Substitutions in a minibinder against a small secreted Fusarium protein

The binder covers a face of the target built from beta strands and their neighbouring loops, where small polar side chains lie among aromatic and aliphatic ones. The target is a small secreted protein from Fusarium, possibly a single domain of it, and the binder has 88 residues in three helices. All structures and outcomes are computed, not measured, with each substitution judged from a predicted interface.

Target sequence: MQFSLAFLAAVLSATSVSAAPTEQAVNMMAAAPQWTIESMQRSCAKDDSSCTWNFKIDTHKGAATACKFVVKGSKASQRNGGPVKCGDYTVTSGWSGQFGPGNGFTTFSVVSSKRQIVWPAYTDKQVQGGKVVKPDQSYAPANLPN

Starting binder: MSEEEKKEKEKFKKLFKERIKVFKKKMKKLKKRAEEEPDDETLMMVIEFLIAVMAVIFKAKKYGDEEAIEILETMKEKLLEIWNKLEQ

Modelled complex:
Amino acid sequence: MQFSLAFLAAVLSATSVSAAPTEQAVNMMAAAPQWTIESMQRSCAKDDSSCTWNFKIDTHKGAATACKFVVKGSKASQRNGGPVKCGDYTVTSGWSGQFGPGNGFTTFSVVSSKRQIVWPAYTDKQVQGGKVVKPDQSYAPANLPN
Amino acid sequence: MSEEEKKEKEKFKKLFKERIKVFKKKMKKLKKRAEEEPDDETLMMVIEFLIAVMAVIFKAKKYGDEEAIEILETMKEKLLEIWNKLEQ
């Protein structure tokens, strides 16, 4: 179940590393994530002409940064979005249906001014109906090389 | 591993076999474009392609496909290097 990157990110019940998996699955010995995406929620207009993602970016080194990320256009729930500035972060998204109908998911690029990046991912099912994703999902950042 | 998980893993292997061909072509074109047109549009293409690569990495990790993970992590590293170069 959970494919969730599609299910998963699993954080996904834990994983994404996650991001991936399963439940349980992907998380045999995942590294402890350092950035948490809090209270992820997507609200789309009834006709799917606009979707708004609301979340906070928490690096656990100060106050979390609130982000409002809007995607507009026909079939907005299946469109790429950004870039959007949320405080110190630039956020971009891509939607994928590559795993077939009903298995759509969105991956974000969240990059700070200090050139650290995470790629949070959420299935369409996780955000269906405007529900808040629980539990919050965490990710170890990568660095852009010099 | 349940039967459903086995089916999903095999579906991923078939998907990956086709996806990697597309990704390799796209990487080659993007490297060339980054040399010739190092602009914001090219950076956006790098960011979007990296999103696509990461989406497949998450699936590869879910199914424990170590060969796919290794290939995709190499592409991730190369894309991050191109990103850095475009911002210099």

Every substitution is in the binder, and each trial is made from, and compared with, the running best.

1. p.Trp83Val/p.Asn84Phe/p.Glu87Trp alters helix 3. Trp83 packs against target Val111, Ile117 and Leu144, while Asn84 hydrogen-bonds to target Arg115 and the Pro145 backbone, and Glu87 forms a salt bridge with Arg115. The variant ranks far worse and has no reliable pose. Removing a large hydrophobic ring and both polar partners of the arginine is probably too much, though their effects cannot be separated.

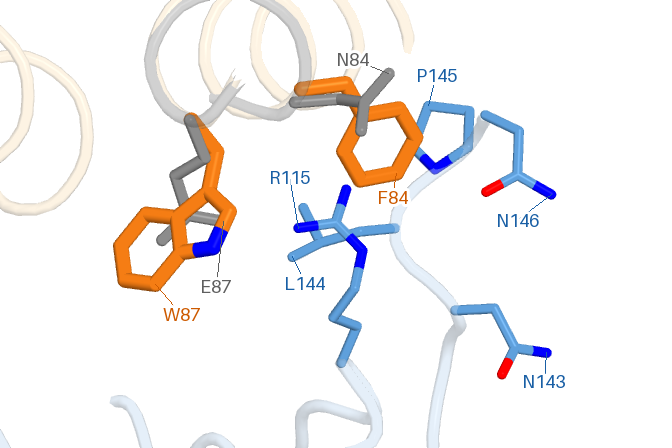
Substitutions p.Asn84Phe/p.Glu87Trp on the earlier pose near target Arg115 and Pro145, with old side chains gray, new ones orange and target residues blue. Each close-up shows one of several predicted models, with close polar atoms joined by dashes; only those that persist from model to model count as bonds in the text.

2. p.Met54Gln changes a helix 2 residue that rests on target Trp119. It ranks better and becomes the running best. Gln54 keeps Trp119 and adds target Thr107. The pose shifts, giving binder Ile51, Phe58 and Lys59 extra contacts while Leu80 loses some. An amide of similar length may suit this boundary between a ring and a hydroxyl better than methionine does.

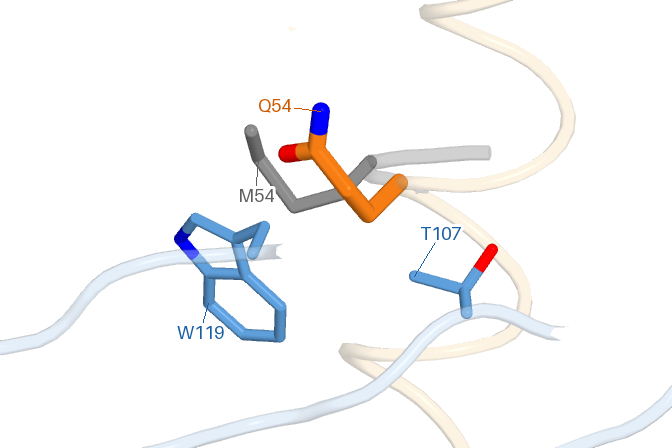
p.Met54Gln with target Thr107 and Trp119.

3. p.Met44Tyr/p.Ile51Val/p.Glu81Ala involves Met44, on target Pro83; Ile51, on target Thr92, Ser93, Gly94, Thr107 and Ser109; and Glu81, which grazes target Pro145. Predicted affinity is much lower, and the model cannot place the binder with confidence. Shortening the broadly engaged Ile51 is a plausible cause, but is not isolated.

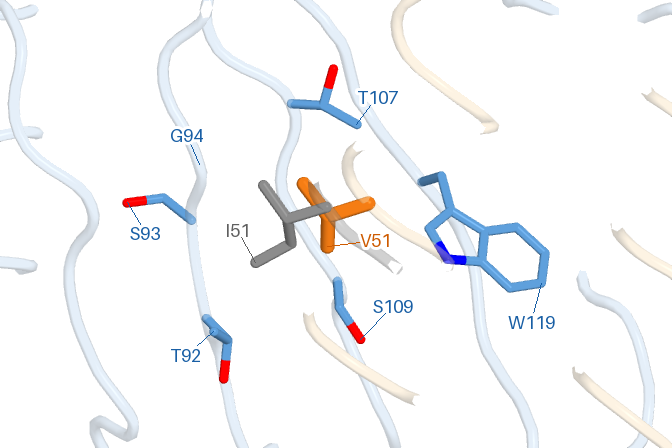
p.Ile51Val with target Thr92, Ser93, Gly94, Thr107, Ser109 and Trp119.

4. In p.Phe12Leu/p.Ile47Val/p.Lys59Leu, the original Phe12 touches target Phe99, Ile47 touches target Thr92, and Lys59 lies against target Phe99 and Phe105. The combination scores far below the running best, without a dependable pose. Changing two partners of Phe99 at once may undermine the packing around that ring.

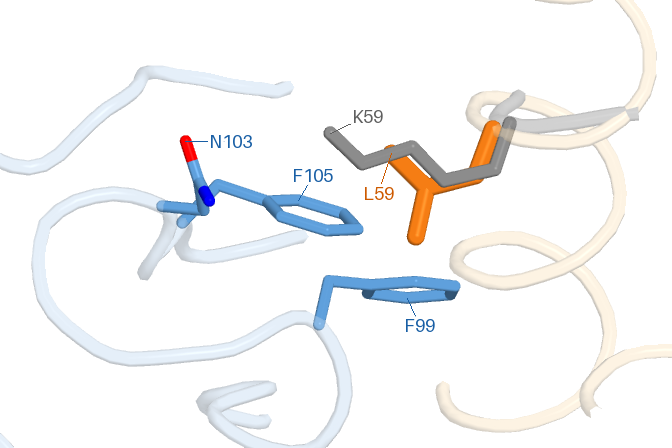
p.Lys59Leu on the earlier pose, near target Phe99, Asn103 and Phe105.

5. p.Lys62Asn replaces a helix 2 lysine that has no persistent contact with the target. It outperforms the running best in silico and is carried forward. Asn62 makes no steady contact either, so the contacts do not explain the gain.

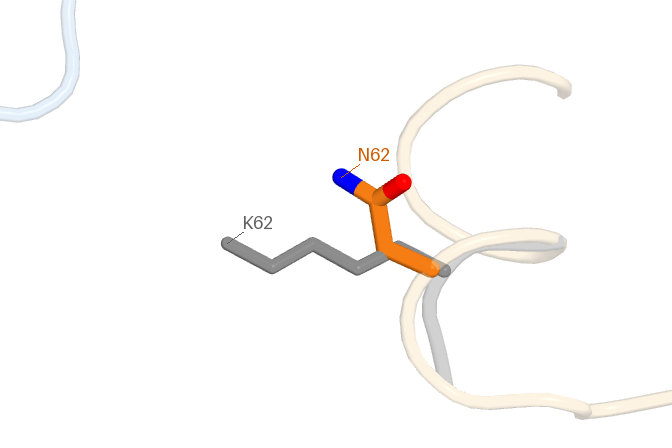
p.Lys62Asn, with no target residue close enough to draw.

6. p.Ala55Gly/p.Phe58Met/p.Lys59Leu changes Ala55, on target Phe105; Phe58, on target Trp119 and Ala121; and Lys59, on target Phe99 and Phe105. Together they are predicted to impair binding severely. In a shifted pose, Gly55 only brushes Phe105 and target Thr107, Met58 keeps just Ala121, and Leu59 has no steady partner. Thinner packing on the aromatic rings is a likely reason, and glycine may also weaken the helix.

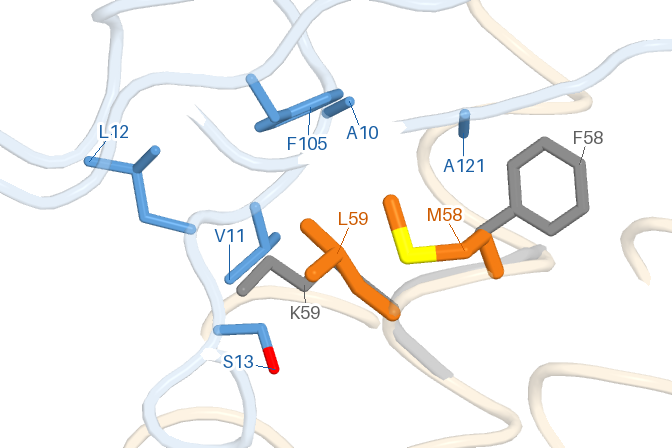
p.Phe58Met/p.Lys59Leu near target Phe105 and Ala121, with the old binder laid onto the new pose.

7. p.Met1Ser alters the binder's first residue, which has no regular target partner. The ranking is essentially unchanged, and the running best stands. Ser1 also stays clear of the interface, which probably explains the indifference.

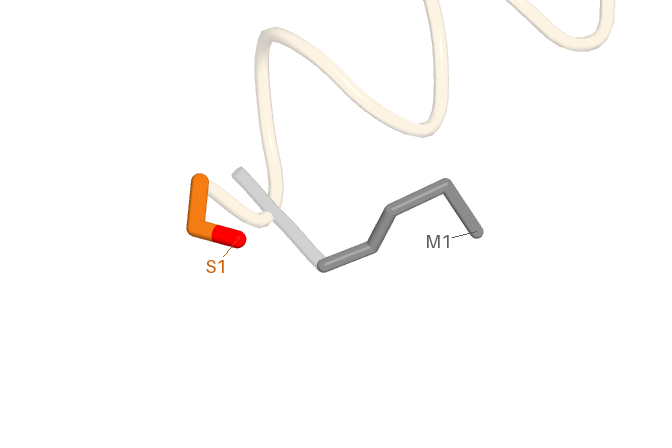
p.Met1Ser, with the old binder laid onto the new pose and no target residue close enough to draw.

8. p.Ile51Met/p.Gln54Ala/p.Phe58Asn runs along one face of helix 2. Ile51 covers target Thr92 to Gly94, Thr107 and Ser109; Gln54 meets target Thr107 and Trp119; and Phe58 meets target Trp119 and Ala121. The variant underperforms heavily in silico, with no trustworthy pose. Reshaping the strand contact while shrinking two partners of Trp119 probably disrupts the centre of the interface.

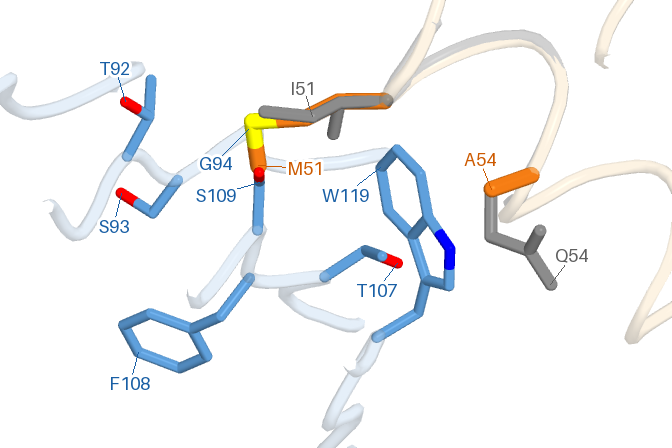
p.Ile51Met/p.Gln54Ala on the earlier pose, near target Thr92, Thr107, Ser109 and Trp119.

9. p.Val56Leu enlarges a helix 2 residue that lightly touches target Gln98 and Phe99. It ranks worse and is dropped. Leu56 packs against Phe99, and binder Arg19 gains a hydrogen bond to Gln98, so the contacts offer no clear reason for the decline. The longer side chain may fit less comfortably beside the loop.

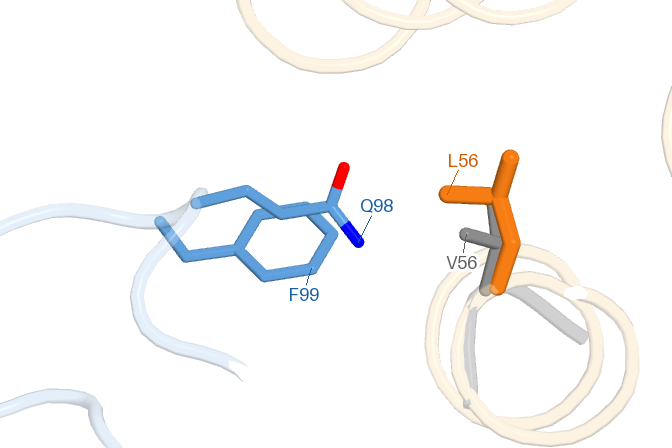
p.Val56Leu with target Gln98 and Phe99.

10. p.Arg19Glu/p.Met44Arg/p.Lys59Gln replaces Arg19, marginally in touch with target Gln98; Met44, on target Pro83; and Lys59, on target Phe99 and Phe105. The variant scores level with the running best and is not kept. Glu19 hydrogen-bonds to Gln98, Arg44 loses Pro83, and Gln59 holds both rings. Gains and losses may cancel, or each may matter little.

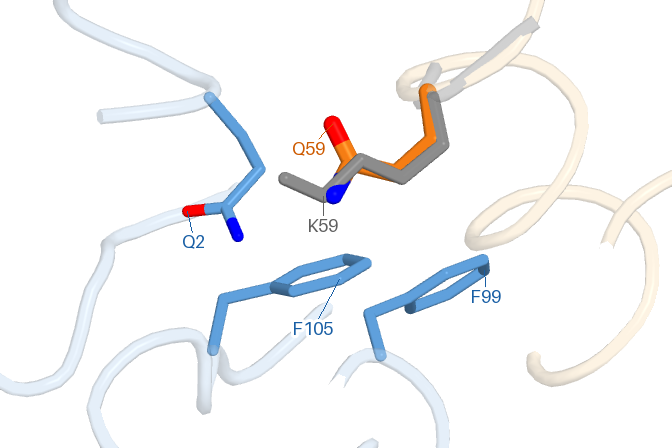
p.Lys59Gln with target Gln2, Phe99 and Phe105.

11. p.Lys31Gln/p.Met44Gln/p.Glu48Gln changes Lys31, which lacks a steady target contact; Met44, on target Pro83; and Glu48, which skims target Asn80. Predicted affinity is higher, and all three enter the running best. Gln31 stays out of contact and Gln44 keeps Pro83. Gln48 packs against Asn80 and hydrogen-bonds to it and to the backbone of target Ser93. Unlike a carboxylate, an amide can donate as well as accept hydrogen bonds, which may explain the gain, although no variant tests Gln48 alone.

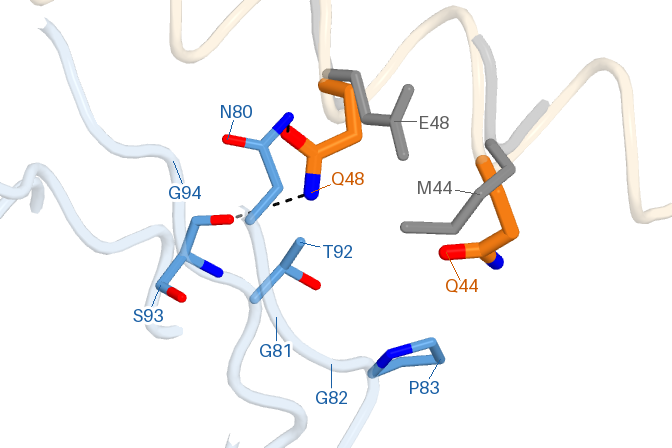
p.Met44Gln/p.Glu48Gln with target Asn80, Pro83, Thr92 and Ser93.

12. p.Ile51Met changes only the residue lying across target Thr92, Ser93, Thr107 and Ser109. It ranks far worse. Met51 retains these contacts and adds target Phe108, while binder Phe16 loses target Phe99, Lys59 loses target Phe105, and a few contacts form elsewhere. The compact, branched isoleucine probably fits this shallow surface better than a long, flexible chain. This substitution alone could account for much of the loss in trial 8.

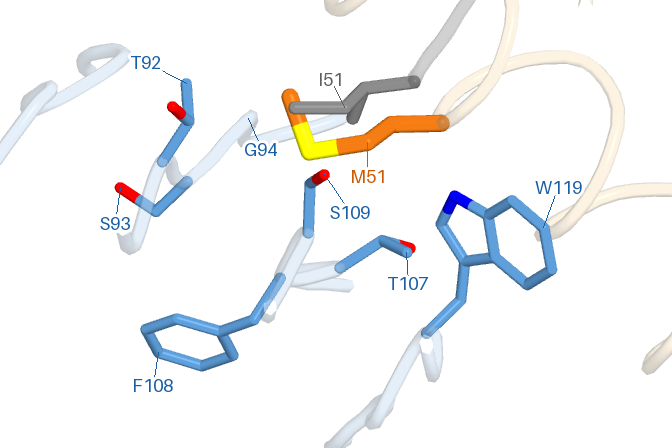
p.Ile51Met with target Thr92, Ser93, Thr107, Phe108 and Ser109.

13. p.Lys59Val puts a short, uncharged side chain where lysine meets target Phe99 and Phe105. Predicted binding is about the same, so lysine stays. Val59 touches both rings, suggesting that nonpolar contact matters here and that a positive charge is dispensable.

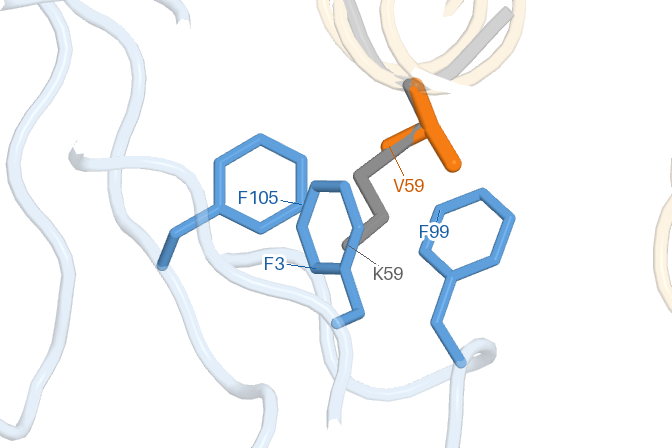
p.Lys59Val with target Phe3, Phe99 and Phe105.

14. p.Glu77Met replaces a helix 3 glutamate with no lasting target contact. The variant ranks alongside the running best and is set aside. Met77 finds no partner either, so its hydrophobic surface apparently adds nothing to the interface.

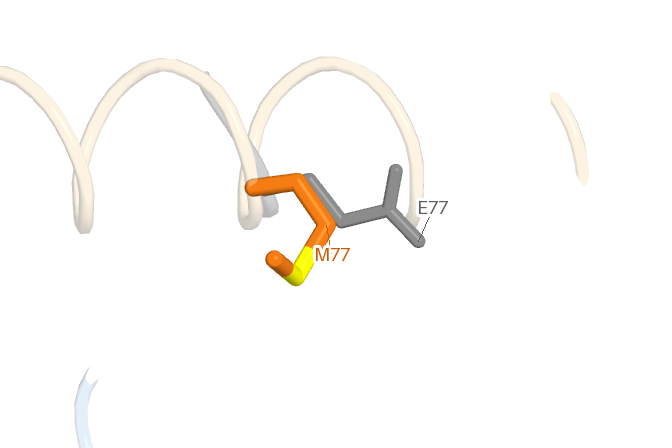
p.Glu77Met, with no target residue close enough to draw.

15. p.Glu81Arg reverses the charge of a helix 3 residue just within reach of target Pro145. It makes no appreciable difference in silico and is not adopted. Arg81 does pack against Pro145, but this peripheral contact seems to count for little.

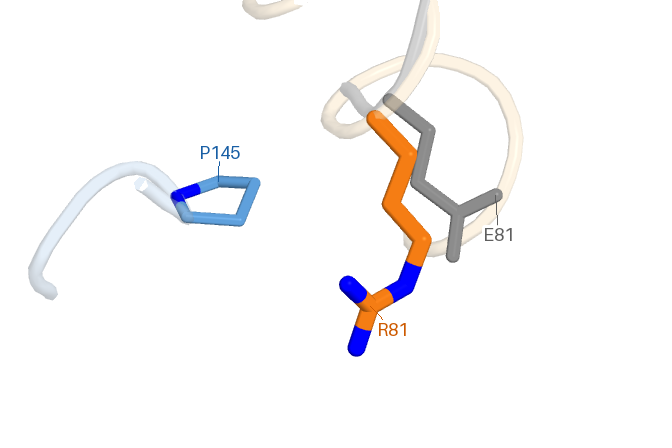
p.Glu81Arg with target Pro145.

16. p.Lys59Glu reverses the charge beside target Phe99 and Phe105. The design scores far below the running best. The pose shifts, and Glu59 keeps Phe99 but loses Phe105. Since valine is tolerated, as is glutamine in combination, the likely problem is a carboxylate that is costly to desolvate against aromatic rings.

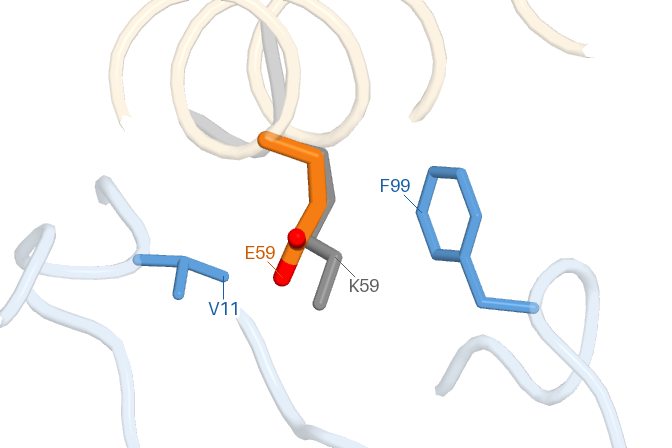
p.Lys59Glu near target Val11 and Phe99, with the old binder laid onto the new pose.

17. p.Ile47Val trims a helix 2 residue that sits on target Thr92. The ranking holds steady, and isoleucine is retained. Val47 preserves the contact, so the extra carbon appears unnecessary. The loss in trial 4 therefore more likely comes from its other substitutions or from the combination.

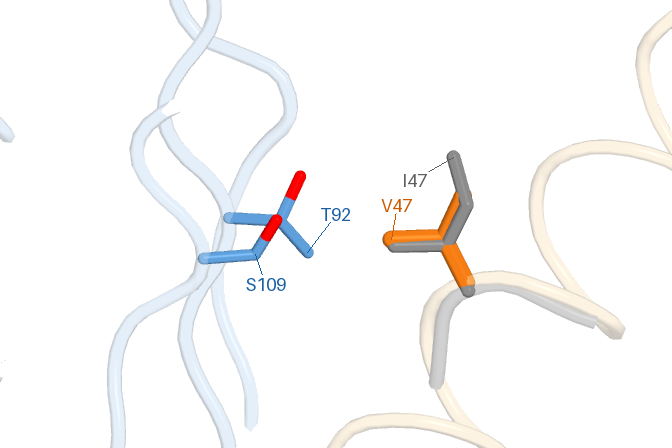
p.Ile47Val with target Thr92 and Ser109.

The overall best is the design from trial 11, carrying p.Lys31Gln/p.Met44Gln/p.Glu48Gln/p.Met54Gln/p.Lys62Asn. It ranks far better than the start, and its predicted interface is confident.

Final binder: MSEEEKKEKEKFKKLFKERIKVFKKKMKKLQKRAEEEPDDETLQMVIQFLIAVQAVIFKAKNYGDEEAIEILETMKEKLLEIWNKLEQ

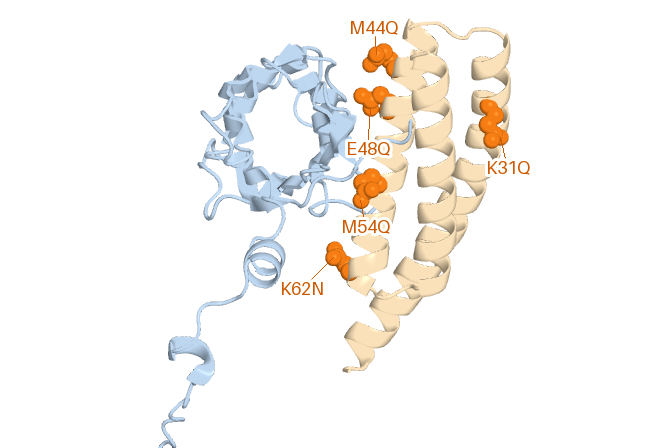
The whole final complex, with the target pale blue, the binder pale orange and side chains that differ from the start as orange spheres.

The predictions favor a helix laid across the target's strands, with isoleucine at binder position 51 covering target Thr92, Ser93, Thr107 and Ser109. Neutral amides suit the surrounding surface: binder Gln54 beside target Trp119 and, on evidence from a combined change, Gln48 at target Asn80 and the Ser93 backbone. Binder position 47 accepts isoleucine or valine, and position 59 accepts lysine, valine or probably glutamine against target Phe99 and Phe105. Asparagine is favored at binder position 62 for reasons the contacts leave open.

Other contacts appear worth keeping, although they are tested only in groups. These are binder Phe12 on target Phe99, the small Ala55 on target Phe105, and the aromatic Phe58 on target Trp119 and Ala121. On helix 3, they are binder Trp83 on the target's Val111, Ile117 and Leu144 patch, and Asn84 and Glu87 as polar partners for target Arg115. The predictions disfavor methionine at binder position 51, glutamate at 59, leucine at 56, and replacing several central contacts at once. An added contact does not by itself raise predicted affinity, and the shape and polarity of the side chain seem to matter more.